Target, a cyclophilin-type PPIase domain-containing protein from Solirubrobacter: MRSKILAGLTAVVAAATIAAPAHAATTATTATVSAGKCKVRYSDDTGKRFTYAQCVINVSDLAAGQTVKVNYESNLKTFNPHSEIGPFRGQTGTVGFSNVDGQGPADLTQAIQIAFKNQSVAQIKKQLKVTLSSPTKGVVVSNAVATA

Starting binder, a minibinder of 71 residues: DDARRLIVDVTLWQVVRDGRPRQYVQLRLRFADGTVLGESDLVPYDRSHDEVRRLARRAGVPAPPYDLPIQ

Backbone model:
């Protein structure tokens, strides 16, 4: 297997020309994940009245070909106000970001929606913390906690 | 006691392709005890129900209920 390093032989092919392996995306910056704000609102979309939060999760400096995942967890117990499919996520989960070709924005935003039973908007605004954890290796977390 | 209850883990993705961010999901079908029965590739958000059914069929289990964010 080591003799496959005949690639050194093919340095003629290219070392100079293929020096492009240092593509700009990998030399630019380290991707950063951050928690944004949670907007807390009151809803009765399912015929039930409940409080919910939309909590922002951002990535910045996402390089071409880079993929980032991060876990989130609410400190407060959540519930699903829908019986089957709905926009609300569980108490924990994962979000991902990918920049396949580098031709679009390197800064991306997602929001998670989480619902709370029997709690007021004021209570949730005061108490809610959504914590980011376990990012893709090498990714910086600049603000790990989303609050209202 | 419900170690064999079926769970769908959902990862929501924003993927930039051709200059535009688009929304996909990645699904993992497992038992509550953590045993993974199947995982999907990224699929478009609106194909998520079909993909859950496919994973369940392939694993020989009934399709479980799951919560999937809409948009």
């Amino acid at each position: 297997m080591r003799s496959k390093i005949l690639a050194g032989l093919t340095a003629v092919v290219a070392a100079a020309t293929i020096a492009a392996p240092a593509h700009a995306a990998t030399t630019a910056t380290t991707a950063t994940v951050s928690a944004g704000k949670c907007k807390v609102r009151y809803s009765d979309d399912t015929g039930k009245r409940f409080t919910y939060a939309q909590c922002v999760i951002n990535v910045s400096d996402l390089a071409a070909g880079q993929t980032v995942k991060v876990n989130y967890e609410s400190n407060l117990k959540t519930f699903n106000p829908h019986s089957e499919i709905g926009p609300f996520r569980g108490q924990t989960g994962t979000v991902g970001f990918s920049n396949v070709d580098g031709q679009g924005p390197a800064d991306l935003t997602q929001a998670i929606q989480i619902a709370f039973k029997n709690q007021s908007v004021a209570q949730i605004k005061k108490q809610l913390k959504v914590t980011l954890s376990s990012p893709t290796k090498g990714v910086v977390v600049s603000n790990a906690v989303a609050t209202a | 006691d419900d170690a064999r209850r079926l769970i769908v883990d959902v990862t929501l993705w924003q993927v930039v392709r051709d200059g535009r961010p688009r929304q996909y999901v990645q699904l993992r079908l497992r038992f509550a005890d953590g045993t993974v029965l199947g995982e999907s590739d990224l699929v478009p958000y609106d194909r998520s129900h079909d993909e859950v059914r496919r994973l369940a069929r392939r694993a020989g289990v009934p399709a479980p209920p799951y919560d999937l964010p809409i948009q």

The site is an exposed strand of the target, running from T94 to N99, together with its neighboring strands and loops. The binder's first strand lies alongside it, with L12, Q14 and V16 making backbone hydrogen bonds to target T94, G96, S98 and V100. Binder W13 rests across target T67, K69 and G96 to S98, while binder H49 meets target I85 in a nearby loop. All structures and binding effects described here come from computational prediction, not from experiment. Each mutant is compared with its parent, the best design up to that point.

V16L leaves predicted affinity about the same. In the binder's first strand, leucine keeps valine's backbone bonds to target S98 and V100 and its contacts with N99 and L108. The pose shifts: target G104 falls out of reach, binder D18 loses its backbone bond to target D101, and binder V15 gains target V100. The strand pairing appears to tolerate the larger side chain, but the parent is retained.

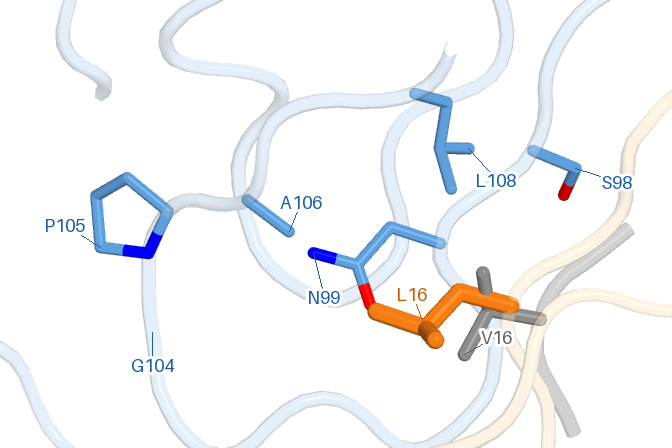
V16L near target S98, N99 and L108, with the old side chain gray, the new one orange and target residues blue. In every panel, a dashed line is a polar contact in that particular model; the description keeps to bonds found in a majority of the models.

R17K has no appreciable predicted effect. Arginine at this strand position only grazes target V100 and D101, whereas lysine settles against V100. Both are long and positively charged, which may explain why they are interchangeable here. The arginine stays.

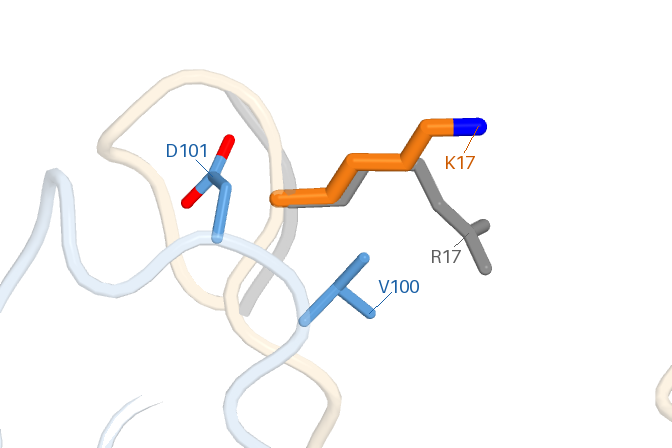
R17K beside target V100 and D101.

The combination of L12F, Q14K and G19V is disfavored by the calculation, which finds no reliable binding arrangement. In the parent, binder L12 touches target R89 and Q110, Q14 also touches Q110, and both take part in the strand pairing. G19, in the following loop, skims target D101 and Q103 to P105. Added bulk or a new positive charge could disturb this region, but the three effects cannot be separated.

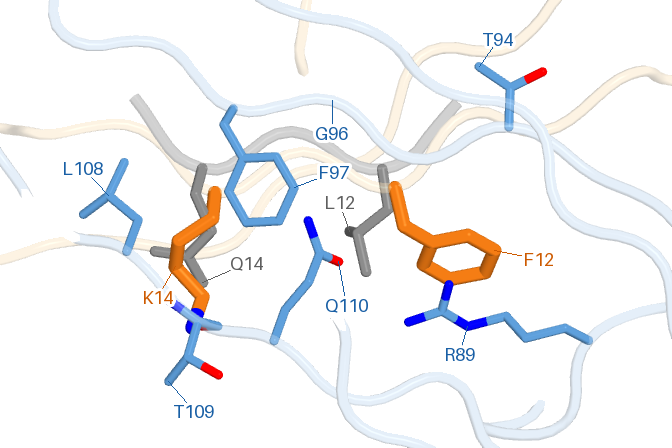
Q14K and L12F with target R89, T94, G96, F97 and Q110.

With W13L, R17K and D18N together, predicted affinity is much lower and the binder's placement becomes uncertain. Leucine replaces the broad ring that covers target T67, K69 and G96 to S98. Asparagine removes a negative charge close to target D101, which in principle should ease repulsion. Since R17K alone is neutral, suspicion falls on the other two, perhaps most on the loss of the aromatic surface.

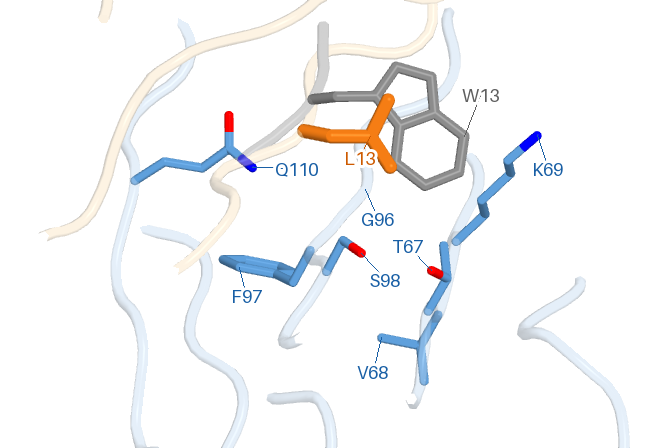
W13L facing target T67, K69, G96, F97 and S98.

G19L underperforms in silico, and no dependable complex emerges. The binder's glycine has only glancing contact with the target loop around D101, so little direct interaction is at stake. Glycine can adopt backbone angles that other residues resist, and the binder's loop may need that freedom. A similar cost could have contributed in the mutant containing G19V.

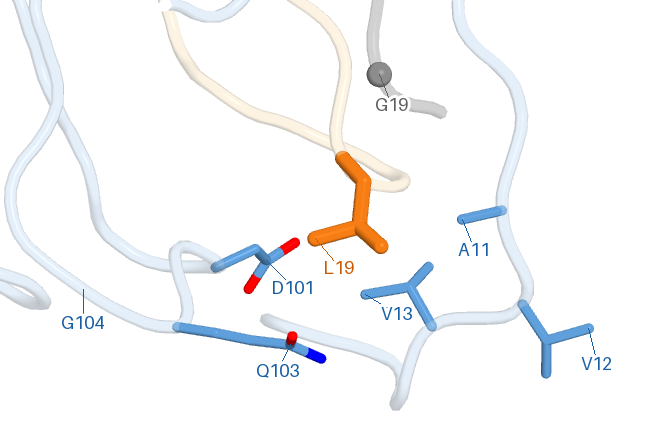
G19L with target D101, Q103 and G104.

For L42R the predicted effect is positive. Leucine in this binder loop has no persistent contact with the target, while arginine just reaches T67 and S98. Nearby, binder V15 gains target V100, and V16 loses N99 and G104. A long side chain with a hydrogen-bonding tip plausibly suits these two hydroxyl-bearing target residues, although the contact is light. This mutant becomes the parent.

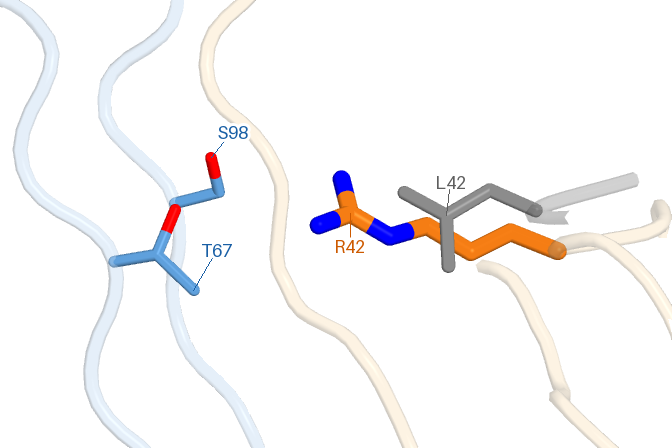
L42R with target T67 and S98.

The modelled interface deteriorates with I70M. Near the binder's C-terminus, isoleucine lies against target P87, whereas the more flexible methionine leaves it and only brushes Q113. These small changes do not by themselves establish the cause, and isoleucine is kept.

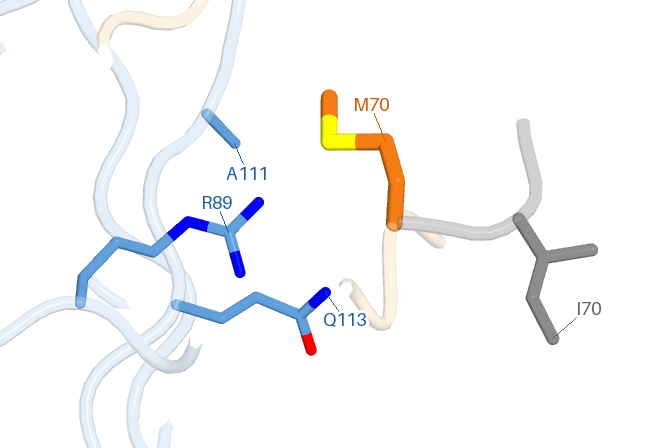
I70M near target R89, A111 and Q113, with the old binder laid onto the new pose.

W13F, V15A and D67N together are strongly disfavored by the calculation, leaving no trustworthy model of the complex. The first two shrink strand side chains: binder W13 spans the patch around target T67 and K69, and V15 touches S98 and V100. The third neutralizes a loop aspartate that hydrogen-bonds to target N80 and lies against F88 and R89. Several contact regions change at once, so no single substitution can be blamed.

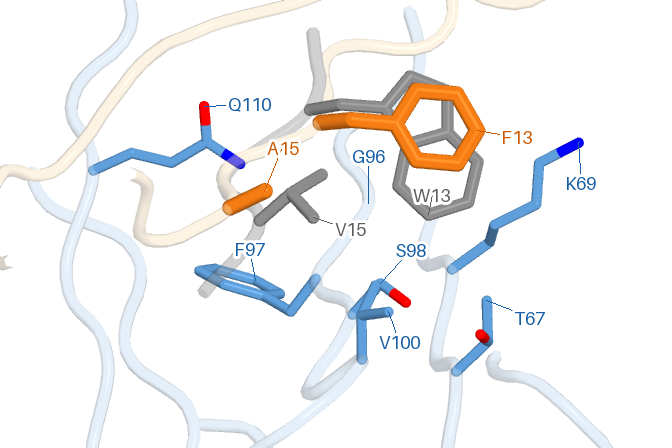
W13F and V15A with target T67, K69, F97, S98 and V100, the mutant laid onto the parent's pose.

T11H has a large negative predicted effect, and the binder no longer takes up a well-defined position. Its threonine sits against target T94 and V95, just where the strand pairing begins. Threonine is compact and beta-branched, a shape that favors strands. Histidine's ring may crowd the target, support the strand less well, or both.

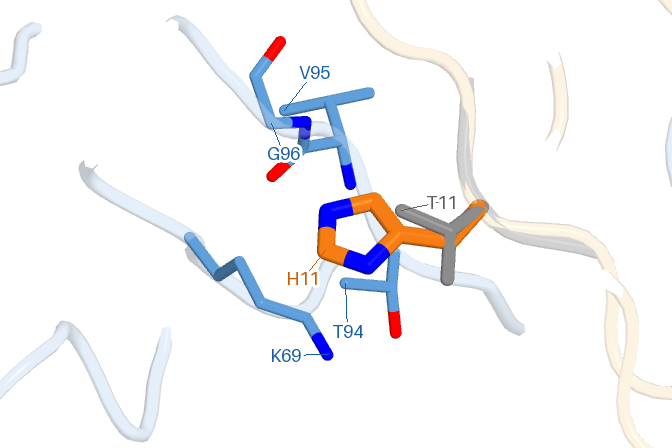
T11H with target K69, T94, V95 and G96.

A mutant carrying R17K, G19A and R42E underperforms badly in silico, with no credible docking. R17K is harmless alone, but G19A again removes the loop glycine, and R42E puts a shorter, negative side chain in place of the one reaching target T67 and S98. Either could be costly, and their shares are unknown.

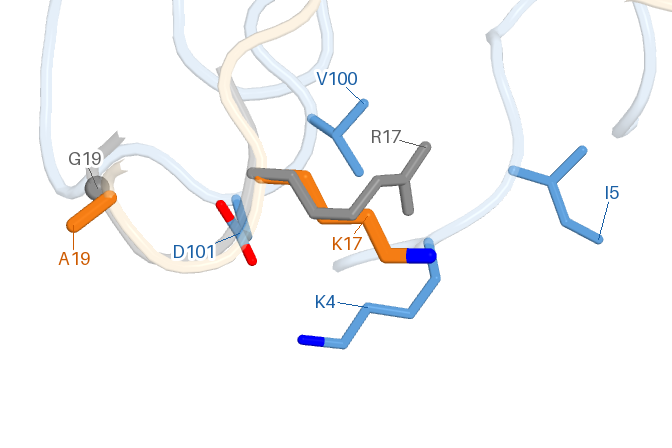
R17K and G19A with target V100 and D101.

Predicted affinity is lower for D67N alone. The binder's aspartate hydrogen-bonds to target N80 and contacts F88 and R89, whereas asparagine loses the bond and merely skirts N80, F88 and G90. The two side chains are nearly the same size, which suggests that the carboxylate matters, as an acceptor for N80 and a negative charge near R89. This loss may account for part of the result with W13F and V15A.

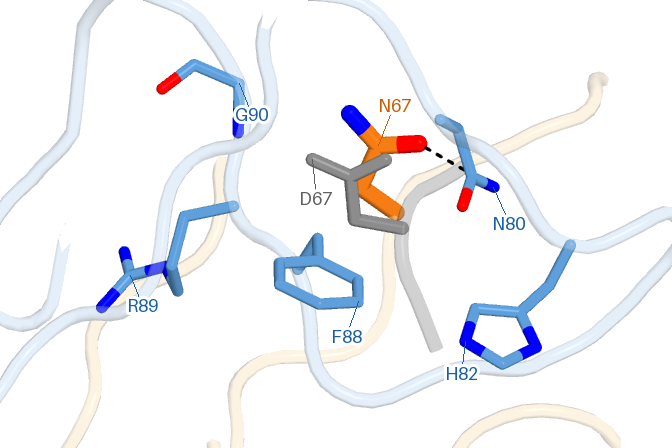
D67N with target N80, F88, R89 and G90.

The modelled interface deteriorates sharply under Q14P, V16I and D67Y, and no convincing bound structure remains. Binder Q14 pairs through its backbone with target G96 and S98 and also bonds to the backbone of T109. Proline lacks the amide hydrogen that such pairing requires, making it a likely culprit. However, tyrosine also removes the carboxylate near target N80, and isoleucine alters the side chain against L108, so the attribution is tentative.

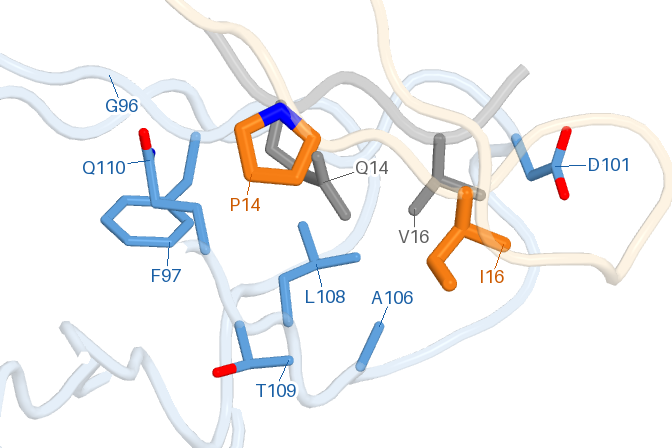
V16I and Q14P with target G96, F97, L108, T109 and Q110.

Y66W performs about as well as the parent in silico and is not adopted. Tyrosine in this binder loop has no lasting target contact, and tryptophan barely reaches I85. Binder I70 loses target P87 without an evident penalty, so the loss of that same contact is a doubtful explanation for the I70M result.

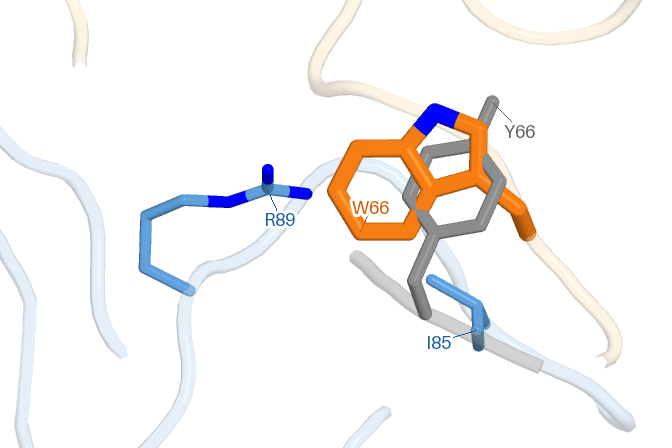
Y66W near target I85 and R89, with the old binder laid onto the new pose.

R42Q is disfavored by the calculation. Glutamine fails to hold the light contact that arginine makes with target T67 and S98, and binder V16 regaining target N99 does not compensate. Both leucine and glutamine fare worse than arginine here, so polarity alone seems insufficient. Arginine's reach or its charge probably supplies the advantage.

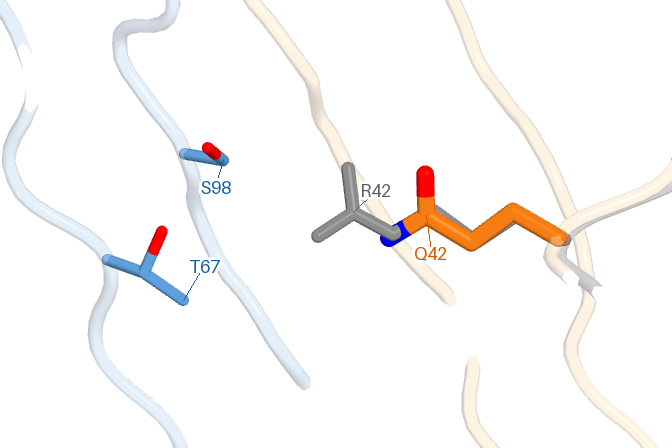
R42Q with target T67 and S98.

With Q14E, predicted affinity is essentially unchanged. Glutamate preserves the backbone pairing with target G96 and S98, giving up glutamine's bond to the T109 backbone and lying against F97, L108 and Q110 instead. Binder I70 again leaves target P87. The pairing appears more important than the side-chain amide, and the parent stands.

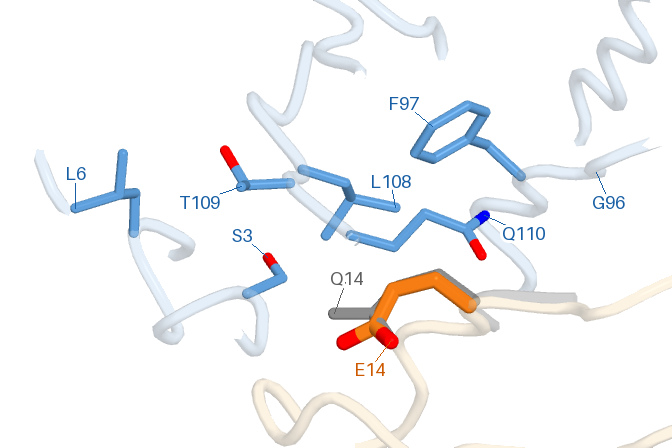
Q14E with target G96, F97, L108, T109 and Q110.

S48R outperforms the parent by a wide margin in silico. Serine in the binder's helix makes no stable target contact, but arginine both lies along target I85 and hydrogen-bonds to its backbone. The pose shifts, bringing binder V8 and V10 against I85 and giving V8 a backbone bond to target E84. In exchange, binder L12 loses its bonds to target T94 and Q110, and Q14 its bond to T109. Enclosing the hydrophobic I85 while satisfying the loop's backbone appears to outweigh those losses, and this mutant is the new parent.

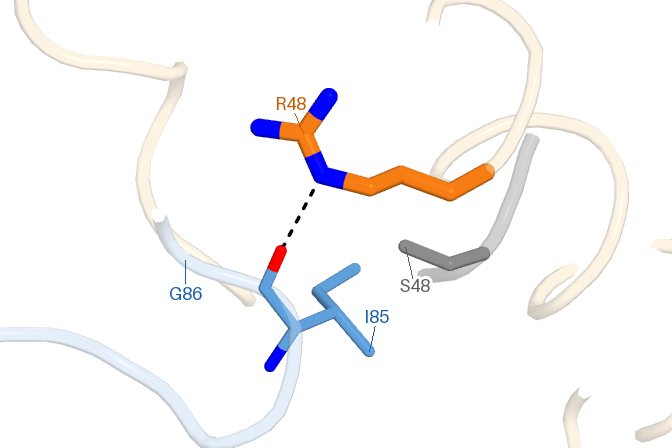
S48R with target I85 and G86.

The modelled interface improves with L12Q, W13F and V16R together, and all three are carried forward. Where binder L12 simply touched target R89, glutamine hydrogen-bonds to R89, Q110 and the A111 backbone, while still pairing with G96. Phenylalanine keeps tryptophan's contacts with target T67, K69, G96 and F97, losing S98. Arginine retains valine's backbone pairing and its contacts with target N99 and L108, and adds a salt bridge to D101. Binder Y66 also gains target E84. The new polar interactions offer a plausible explanation, though no substitution is tested alone. W13F, earlier part of a poorly rated mutant, is evidently tolerated in this setting.

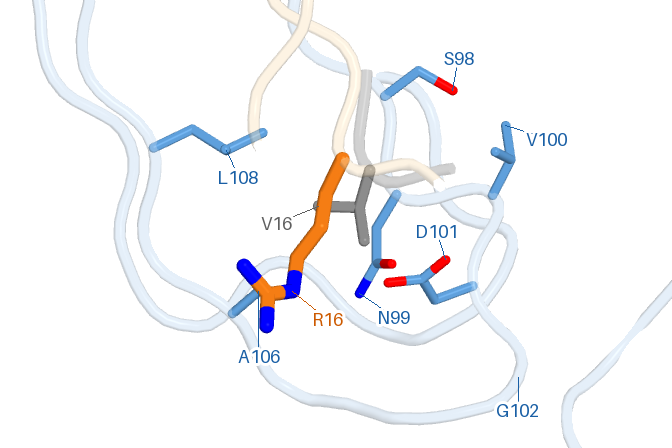
V16R with target S98, N99, V100, D101 and L108.

This mutant is the best design overall. It carries L12Q, W13F, V16R, L42R and S48R, has a confidently modelled interface, and is predicted to bind far better than the starting binder.

Final sequence: DDARRLIVDVTQFQVRRDGRPRQYVQLRLRFADGTVLGESDRVPYDRRHDEVRRLARRAGVPAPPYDLPIQ

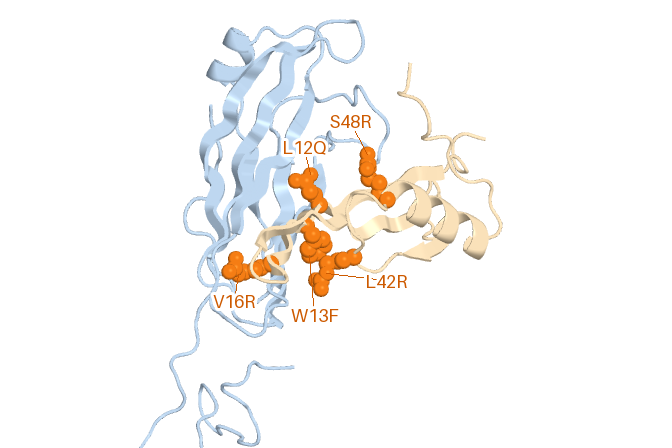
The final complex, with the target pale blue, the binder pale orange and the side chains that differ from the start shown as orange spheres.

Against this target, the predictions favor a binder strand whose positions 12, 14 and 16 pair with the backbone of target G96, S98 and V100. Along that strand, the preferred design has a compact threonine at 11 against target T94 and V95, an aromatic ring at 13 over T67 and K69, and valine at 15 against S98 and V100. Glutamine or glutamate serves at 14. Glutamine at 12, facing target R89 and Q110, and arginine at 16, facing D101, are supported as part of a combination.

Beyond the strand, the largest predicted gain comes from arginine at binder position 48, which joins V8, V10, H49, V52 and Y66 around target I85. Arginine is also favored at 42, where it hydrogen-bonds to target T67 and S98 in the final model. The calculations argue against histidine at 11, a bulky replacement for glycine 19, a shorter side chain at 42, removal of the carboxylate at 67 and methionine at 70. Proline within the paired strand is probably best avoided too.